# Mutating a minibinder against elongation factor 1-beta

The starting design is a helical minibinder of 63 residues, modelled against elongation factor 1-beta from Cuniculiplasma. Every structure and binding effect here is predicted by computation, not measured.

Target sequence: MADVAITFSVLPEESDSDLNQMSEKIKGSLKDQCRISNLEIKEIAFGLKKISLEVVVRDDEGQQDKIEEILRGISGVGQVDAEDMSLV

Starting binder: PSEEERERERILNEIRELLSQKGLKSPRLRREILNIIDREMGKGEVDVEELRKLLNFVKKIVN

Structure prediction before any mutation:
Amino acid sequence: MADVAITFSVLPEESDSDLNQMSEKIKGSLKDQCRISNLEIKEIAFGLKKISLEVVVRDDEGQQDKIEEILRGISGVGQVDAEDMSLV
Amino acid sequence: PSEEERERERILNEIRELLSQKGLKSPRLRREILNIIDREMGKGEVDVEELRKLLNFVKKIVN
């Protein structure tokens, strides 16, 4: 049974949100749910930024939806999208 | 109007159309993007490459 790497884009509700603080909330919320293999703050355009998050989970049904629900529940998060999924 | 001005208008119209037709799941993020557009239009010289980055981003996040 292979593990799966899922890459998420996490966008703040407001462009002036503290993304360092949001990153810490993400780490805390996912601590017992999956392994975070990468977390970066990336520039988009015009000062708009996002968090690029890569997690590793077992290839079980519903894992992506579970992680998305957790992320969307974090205060200050405006949108969560899964961008990529690959076997590891 | 210059070629750059035409390109800027095309990109802005496409972003507005995408946001009006499909919308974002987050109404606040939609408002923030529209505010960025309004702010940059008010300056009179909008960086076309930044607009392309914004367009590509909007395409990704609307469904």
């Amino acid at each position: 049974m292979a593990d799966v790497a899922i890459t998420f884009s996490v966008l703040p509700e407001e462009s002036d949100s503290d993304l360092n603080q949001m990153s810490e909330k993400i780490k805390g919320s996912l601590k017992d749910q999956c392994r975070i293999s990468n977390l970066e703050i990336k520039e988009i355009a015009f000062g708009l930024k996002k968090i690029s998050l890569e997690v590793v989970v077992r290839d079980d049904e519903g894992q992506q939806d579970k992680i998305e629900e957790i992320l969307r529940g974090i205060s200050g998060v405006g949108q969560v999208d899964a961008e990529d999924m690959s076997l590891v | 109007p210059s070629e750059e001005e035409r390109e800027r208008e095309r990109i802005l119209n496409e972003i507005r159309e995408l946001l009006s037709q499909k919308g974002l799941k987050s109404p606040r993020l939609r408002r923030e993007i529209l505010n960025i557009i309004d702010r940059e239009m008010g300056k009179g010289e909008v960086d076309v490459e930044e607009l392309r980055k914004l367009l590509n981003f909007v395409k990704k996040i609307v469904n």

The binder's second and third helices gather around Phe46, on a target loop. Binder Phe57 lies across the target's strand residues Leu11, Ile44 and Leu48, while the loop carrying binder Lys25 and Ser26 sits near target Arg72 and Gly78.

Each variant is compared with the template, the best design so far. Residues belong to the binder unless marked as the target's.

## Lys25 to Gln, Glu50 to Asp

Q: What do glutamine in place of Lys25 and aspartate in place of Glu50 do?

A: They are predicted to boost binding. Lys25 puts a positive charge beside target Arg72. Neutral glutamine instead hydrogen-bonds to that arginine and the backbone of target Val80, a plausible source of the gain. On helix 3, Asp50 still touches target Phe46 but loses glutamate's hydrogen bond to its backbone. This variant becomes the template.

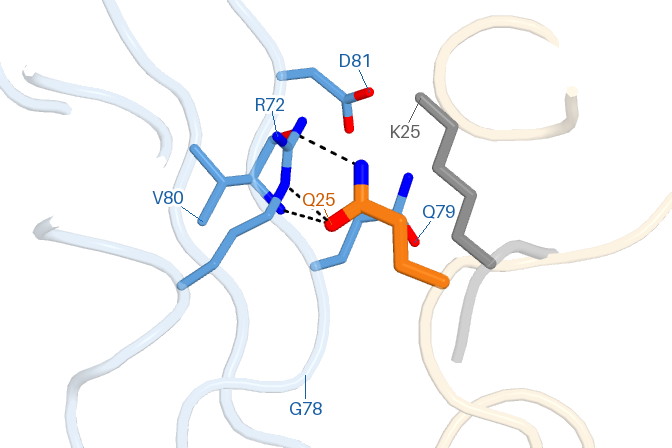
Glutamine in place of Lys25 near target Arg72, Gln79 and Val80, with the old side chain gray, the new one orange and target residues blue. Throughout, dashed lines are the polar contacts of just the one model drawn; a bond that most other predictions lack is treated as absent in the text.

## Gln25 to Leu, Asp50 to Val

Q: What about leucine in place of Gln25 and valine in place of Asp50?

A: This variant is predicted to bind more weakly. Leucine still touches target Gln79, but its hydrocarbon side chain cannot replace glutamine's hydrogen bonds, which is the likely cost. Val50 stays against target Phe46.

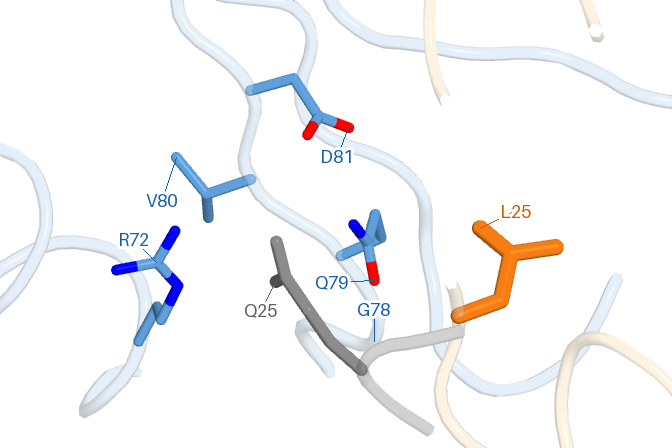
Leucine in place of Gln25, near target Arg72 and Gln79.

## Ile36 to Val, Leu54 to His

Q: How do valine in place of Ile36 and histidine in place of Leu54 fare?

A: The pair is predicted to diminish binding. On helix 2, the shorter valine reaches target Phe46 but no longer target Leu48. On helix 3, histidine keeps target Phe46 and adds target Ala45, though its polar ring may suit this greasy patch poorly.

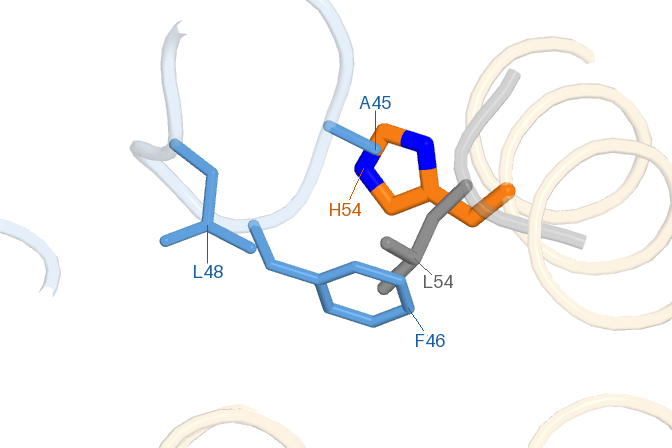
Histidine in place of Leu54, near target Ala45, Phe46 and Leu48.

## Leu29 to Phe, Glu40 to Gln, Phe57 to His

Q: What follows from phenylalanine in place of Leu29, glutamine in place of Glu40 and histidine in place of Phe57?

A: Binding is predicted to diminish sharply, with no reliable arrangement of the complex. In the template, Leu29 and Phe57 cover target Leu11, while Glu40 touches target Phe46. Added bulk or polarity may disrupt that hydrophobic fit.

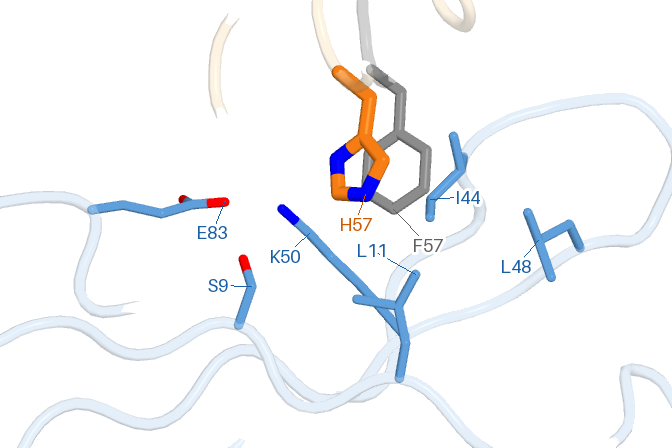
Histidine in place of Phe57, near target Leu11, Ile44 and Leu48.

## Gln25 to Lys, Glu32 to Ile

Q: What happens with lysine in place of Gln25 and isoleucine in place of Glu32?

A: The design is predicted to bind more weakly. Lysine forfeits glutamine's hydrogen bonds and finds no lasting partner. On helix 2, isoleucine gives up glutamate's hydrogen bonds to target Ser15. Either loss could matter.

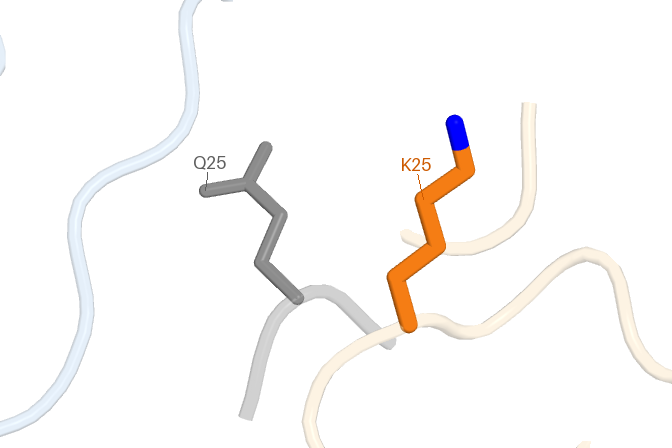
Lysine in place of Gln25, with the old binder overlaid on the new pose.

## Leu51 to Val, Lys53 to Ile, Leu54 to Tyr

Q: What do valine in place of Leu51, isoleucine in place of Lys53 and tyrosine in place of Leu54 do?

A: These helix 3 mutations are predicted to diminish binding. Val51 only grazes target Phe46, where leucine rests against it, and position 53 remains peripheral. Tyrosine spreads onto target Ala45 and Leu48, but wider coverage may not make up for a looser fit.

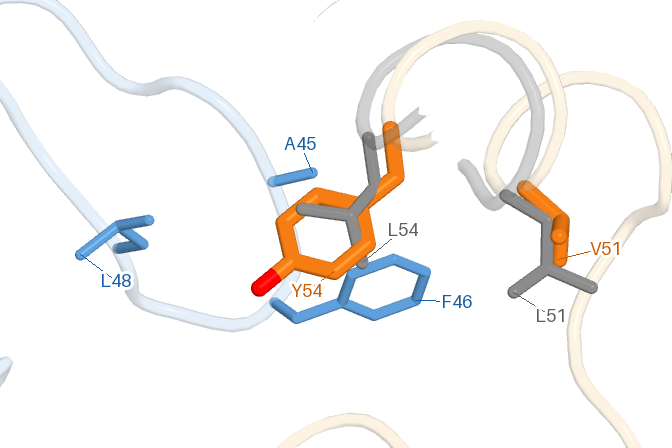
Tyrosine in place of Leu54 and valine in place of Leu51, near target Ala45, Phe46 and Leu48.

## Glu40 to Tyr, Phe57 to Asn

Q: How about tyrosine in place of Glu40 and asparagine in place of Phe57?

A: The variant is predicted to bind far more weakly, and its placement is uncertain. Small, polar asparagine probably cannot cover the target's hydrophobic strands as phenylalanine does. Tyrosine might also crowd target Phe46.

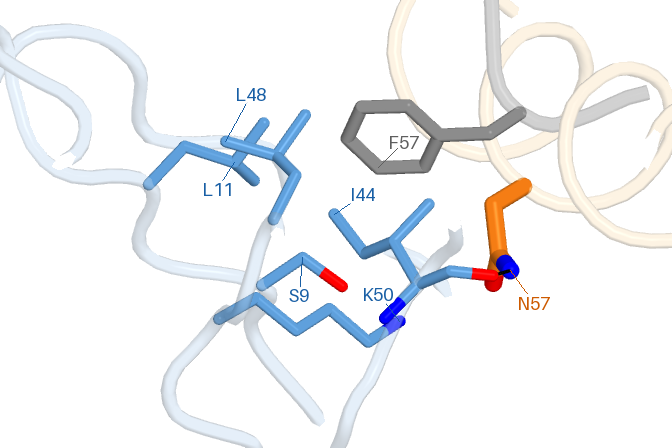
Asparagine in place of Phe57, near target Leu11, Ile44 and Leu48.

## Leu24 to Ile, Leu51 to Met

Q: What comes of isoleucine in place of Leu24 and methionine in place of Leu51?

A: Together they are predicted to diminish binding. Loop position 24 still brushes target Gln79 and position 51 still meets target Phe46, so the contacts offer no explanation.

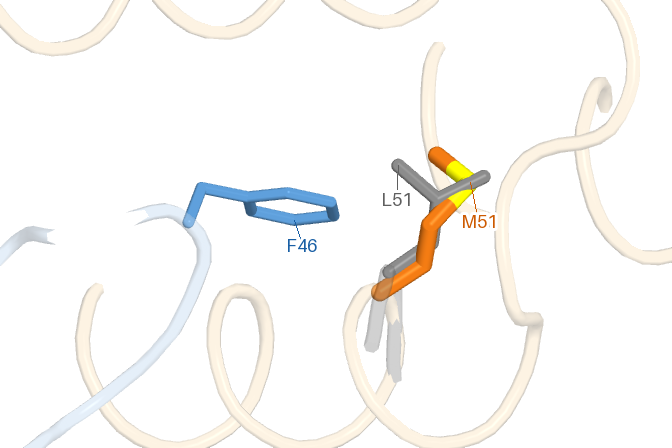
Methionine in place of Leu51, beside target Phe46.

## Ser26 to Thr, Asp50 to Asn, Lys53 to Tyr

Q: What about threonine in place of Ser26, asparagine in place of Asp50 and tyrosine in place of Lys53?

A: Predicted binding diminishes greatly, leaving no dependable model of the interface. The template's Ser26 forms a backbone-to-backbone hydrogen bond with target Gly78. Branched threonine may hinder that close approach, though the helix 3 mutations could contribute.

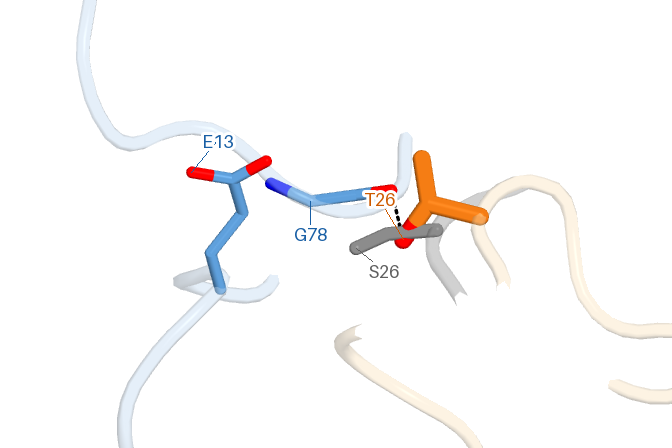
Threonine in place of Ser26, near target Glu13 and Gly78.

## Ser26 to Asn, Ile36 to Gly

Q: How do asparagine in place of Ser26 and glycine in place of Ile36 fare?

A: This design is predicted to bind much more weakly and cannot be placed with confidence. Asparagine may crowd target Gly78. Glycine removes a side chain that covers target Phe46 and Leu48, and it tends to destabilize helices.

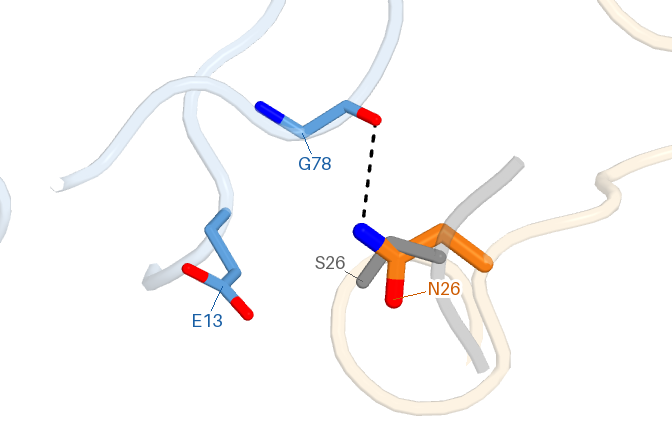
Asparagine in place of Ser26, near target Glu13 and Gly78.

## Ser26 to Leu, Phe57 to Gly

Q: What do leucine in place of Ser26 and glycine in place of Phe57 do?

A: They are predicted to diminish binding severely, and no clear pose emerges. Leucine adds bulk beside target Gly78, while glycine removes the ring covering the target's strands. Either could unseat the binder.

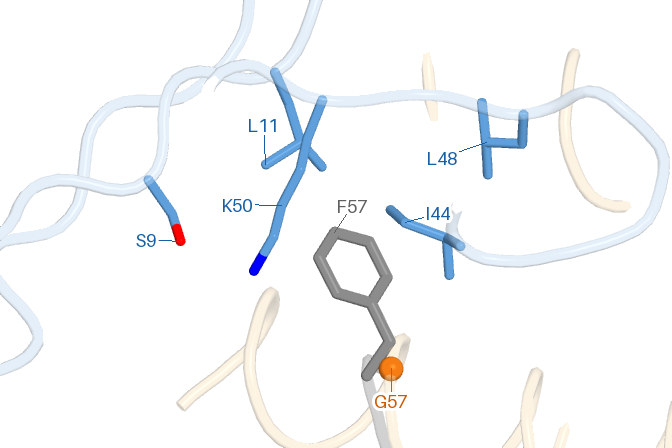
Glycine in place of Phe57, near target Leu11, Ile44 and Leu48.

## Glu17 to Asp, Arg28 to Lys, Leu29 to Val

Q: What happens with aspartate in place of Glu17, lysine in place of Arg28 and valine in place of Leu29?

A: The variant is predicted to bind more tightly. Asp17, on helix 1, stays off the interface, and Lys28 preserves arginine's salt bridges to target Glu13 and Glu14. Position 29 shifts from target Leu11 to target Gln79. The smaller valine may help the neighboring loop resettle: Gln25 gains a hydrogen bond to target Asp81, and Ser26 switches its backbone hydrogen bond from target Gly78 to target Gln79. All three mutations enter the template.

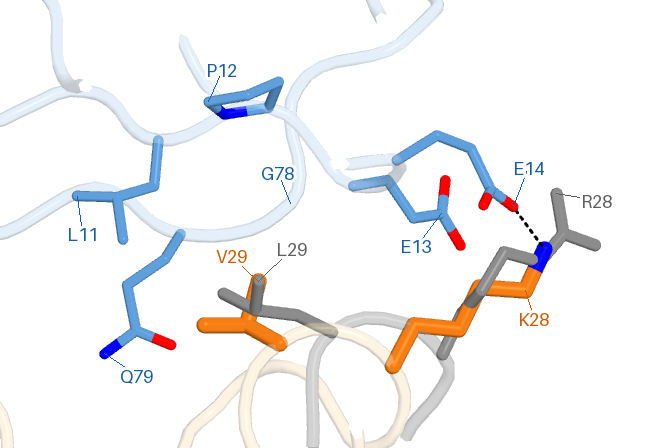
Valine in place of Leu29 and lysine in place of Arg28, near target Leu11, Glu13, Glu14 and Gln79.

## Glu32 to Asp, Met41 to Val

Q: How about aspartate in place of Glu32 and valine in place of Met41?

A: These helix 2 mutations are predicted to boost binding. The shorter aspartate draws back from target Ser15, and neither residue at 41 engages the target. Ile36 regains contact with target Leu48, but the cause of the gain is unclear. Both mutations join the template.

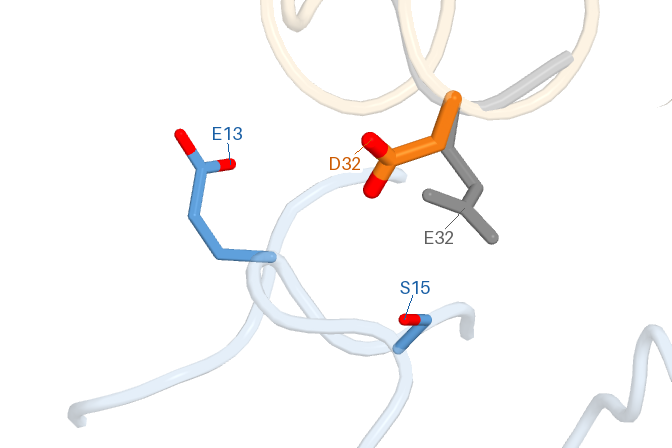
Aspartate in place of Glu32, near target Glu13 and Ser15.

## Asp32 to Ile, Lys60 to Met

Q: What follows from isoleucine in place of Asp32 and methionine in place of Lys60?

A: Binding is predicted to diminish. On helix 3, uncharged methionine still touches target Glu83 but loses lysine's salt bridge. Isoleucine presses a hydrophobic group against the target's polar Glu13, Glu14 and Ser15, which seemingly does not compensate.

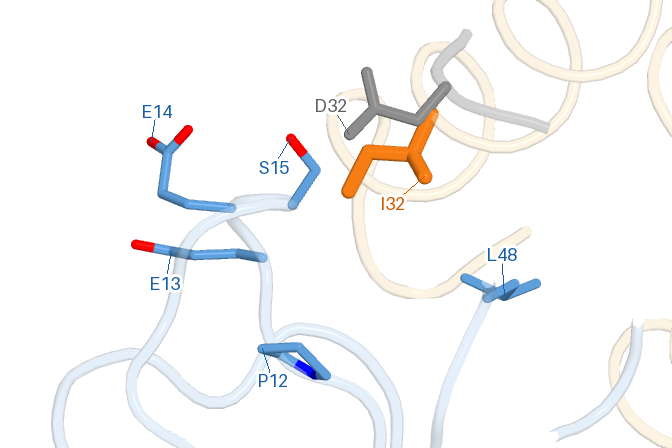
Isoleucine in place of Asp32, near target Glu13, Glu14 and Ser15.

## Ser26 to Leu, Ile33 to Val, Leu51 to Glu

Q: What do leucine in place of Ser26, valine in place of Ile33 and glutamate in place of Leu51 do?

A: The result is predicted to bind far more weakly, without a trustworthy bound structure. Leucine cannot reproduce serine's hydrogen bond to target Glu13, valine shortens a side chain touching target Leu48, and glutamate brings charge toward target Phe46. Each is a plausible cost.

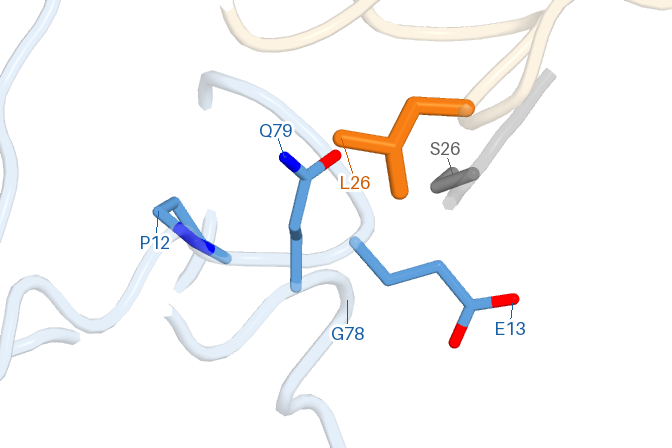
Leucine in place of Ser26, near target Glu13, Gly78 and Gln79.

## Ser20 to Arg, Asp32 to Ile, Val48 to Leu

Q: What about arginine in place of Ser20, isoleucine in place of Asp32 and leucine in place of Val48?

A: Predicted binding is essentially unchanged. Positions 20 and 48 have no lasting target contact before or after. Isoleucine settles against target Glu14 and Ser15 while Ser26 loses its hydrogen bond to target Glu13, so gains and losses may cancel.

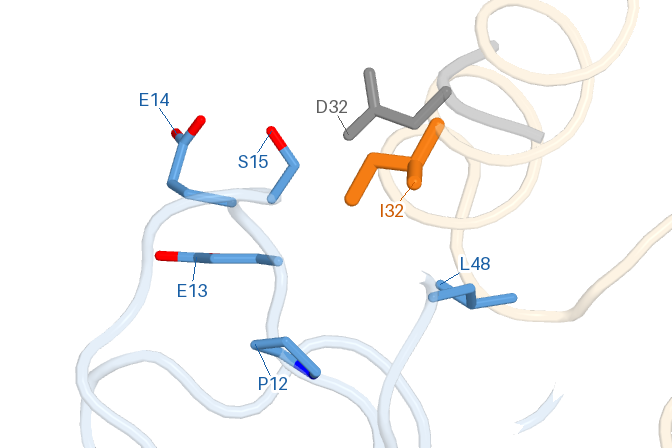
Isoleucine in place of Asp32, beside target Glu14 and Ser15.

## Glu40 to Asn, Phe57 to His, Lys60 to Arg

Q: How do asparagine in place of Glu40, histidine in place of Phe57 and arginine in place of Lys60 fare?

A: They are predicted to diminish binding greatly. Asn40 scarcely reaches target Phe46. Histidine keeps target Leu11 and Ile44 but loses phenylalanine's contacts with target Ser9 and Lys50. Arg60 retains the salt bridge to target Glu83, yet may be repelled by nearby target Lys50.

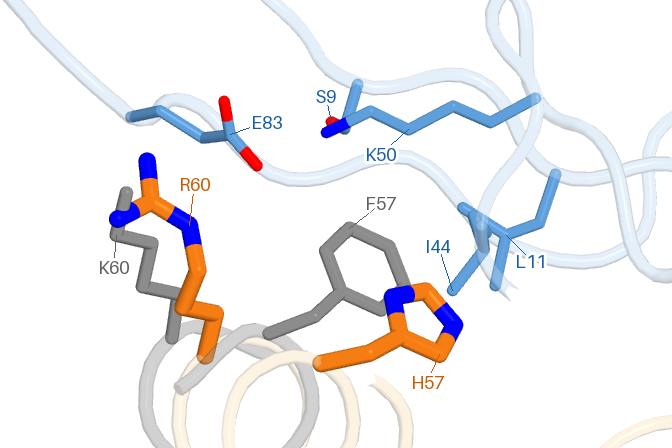
Histidine in place of Phe57 and arginine in place of Lys60, near target Leu11, Ile44, Lys50 and Glu83.

## Asp32 to Ile, Val48 to Leu

Q: What comes of isoleucine in place of Asp32 and leucine in place of Val48?

A: This variant is predicted to bind much more weakly. Isoleucine meets the target's polar loop, Leu48 stays off the interface, and Gln25 and Ser26 lose hydrogen bonds to target Asp81 and Glu13, respectively. The same pair is roughly neutral alongside Arg20, which makes no lasting target contact, so the contacts do not account for the size of the drop.

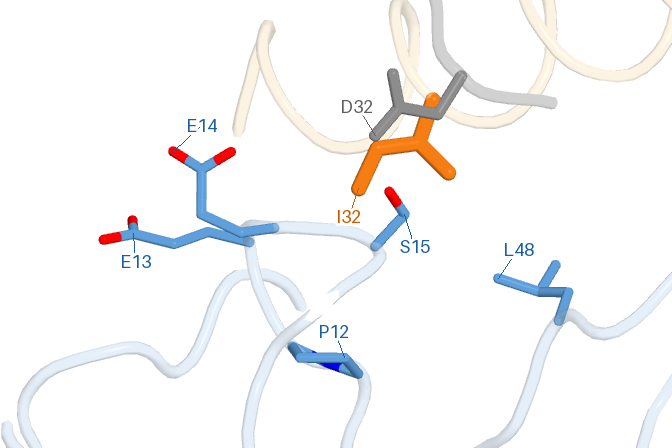
Isoleucine in place of Asp32, beside target Glu13, Glu14 and Ser15.

## The resulting design

Best sequence overall: PSEEERERERILNEIRDLLSQKGLQSPKVRRDILNIIDREVGKGEVDVEDLRKLLNFVKKIVN

This design carries Asp17, Gln25, Lys28, Val29, Asp32, Val41 and Asp50. It is predicted to bind far more tightly than the starting binder, through a confidently modelled interface.

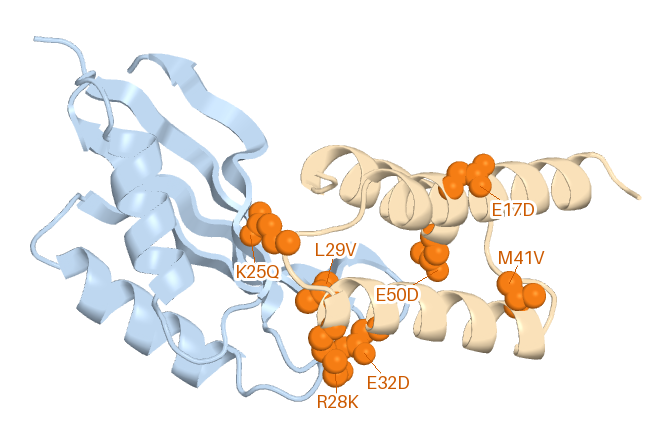
The final complex, with the target pale blue, the binder pale orange and the mutated side chains as orange spheres.

## What this target wants from a binder

Because every variant combines mutations, preferences at single positions are inferences. The predictions favor hydrophobic Ile36, Leu51 and Leu54 around target Phe46, Ile33 against target Leu48, and the nonpolar ring of Phe57 over target Leu11 and Ile44.

At the polar edges, they favor a neutral, hydrogen-bonding Gln25 near target Arg72 and Asp81, a small Ser26 against target Gly78, and a compact Val29 beside target Gln79. Positive charges at 28 and 60 complement target Glu14 and Glu83, and a short aspartate appears to suit position 32.

The predictions argue against enlarging Ser26, making Phe57 smaller or more polar, putting lysine or leucine at 25, and trimming or adding polarity to the hydrophobic side chains around target Phe46.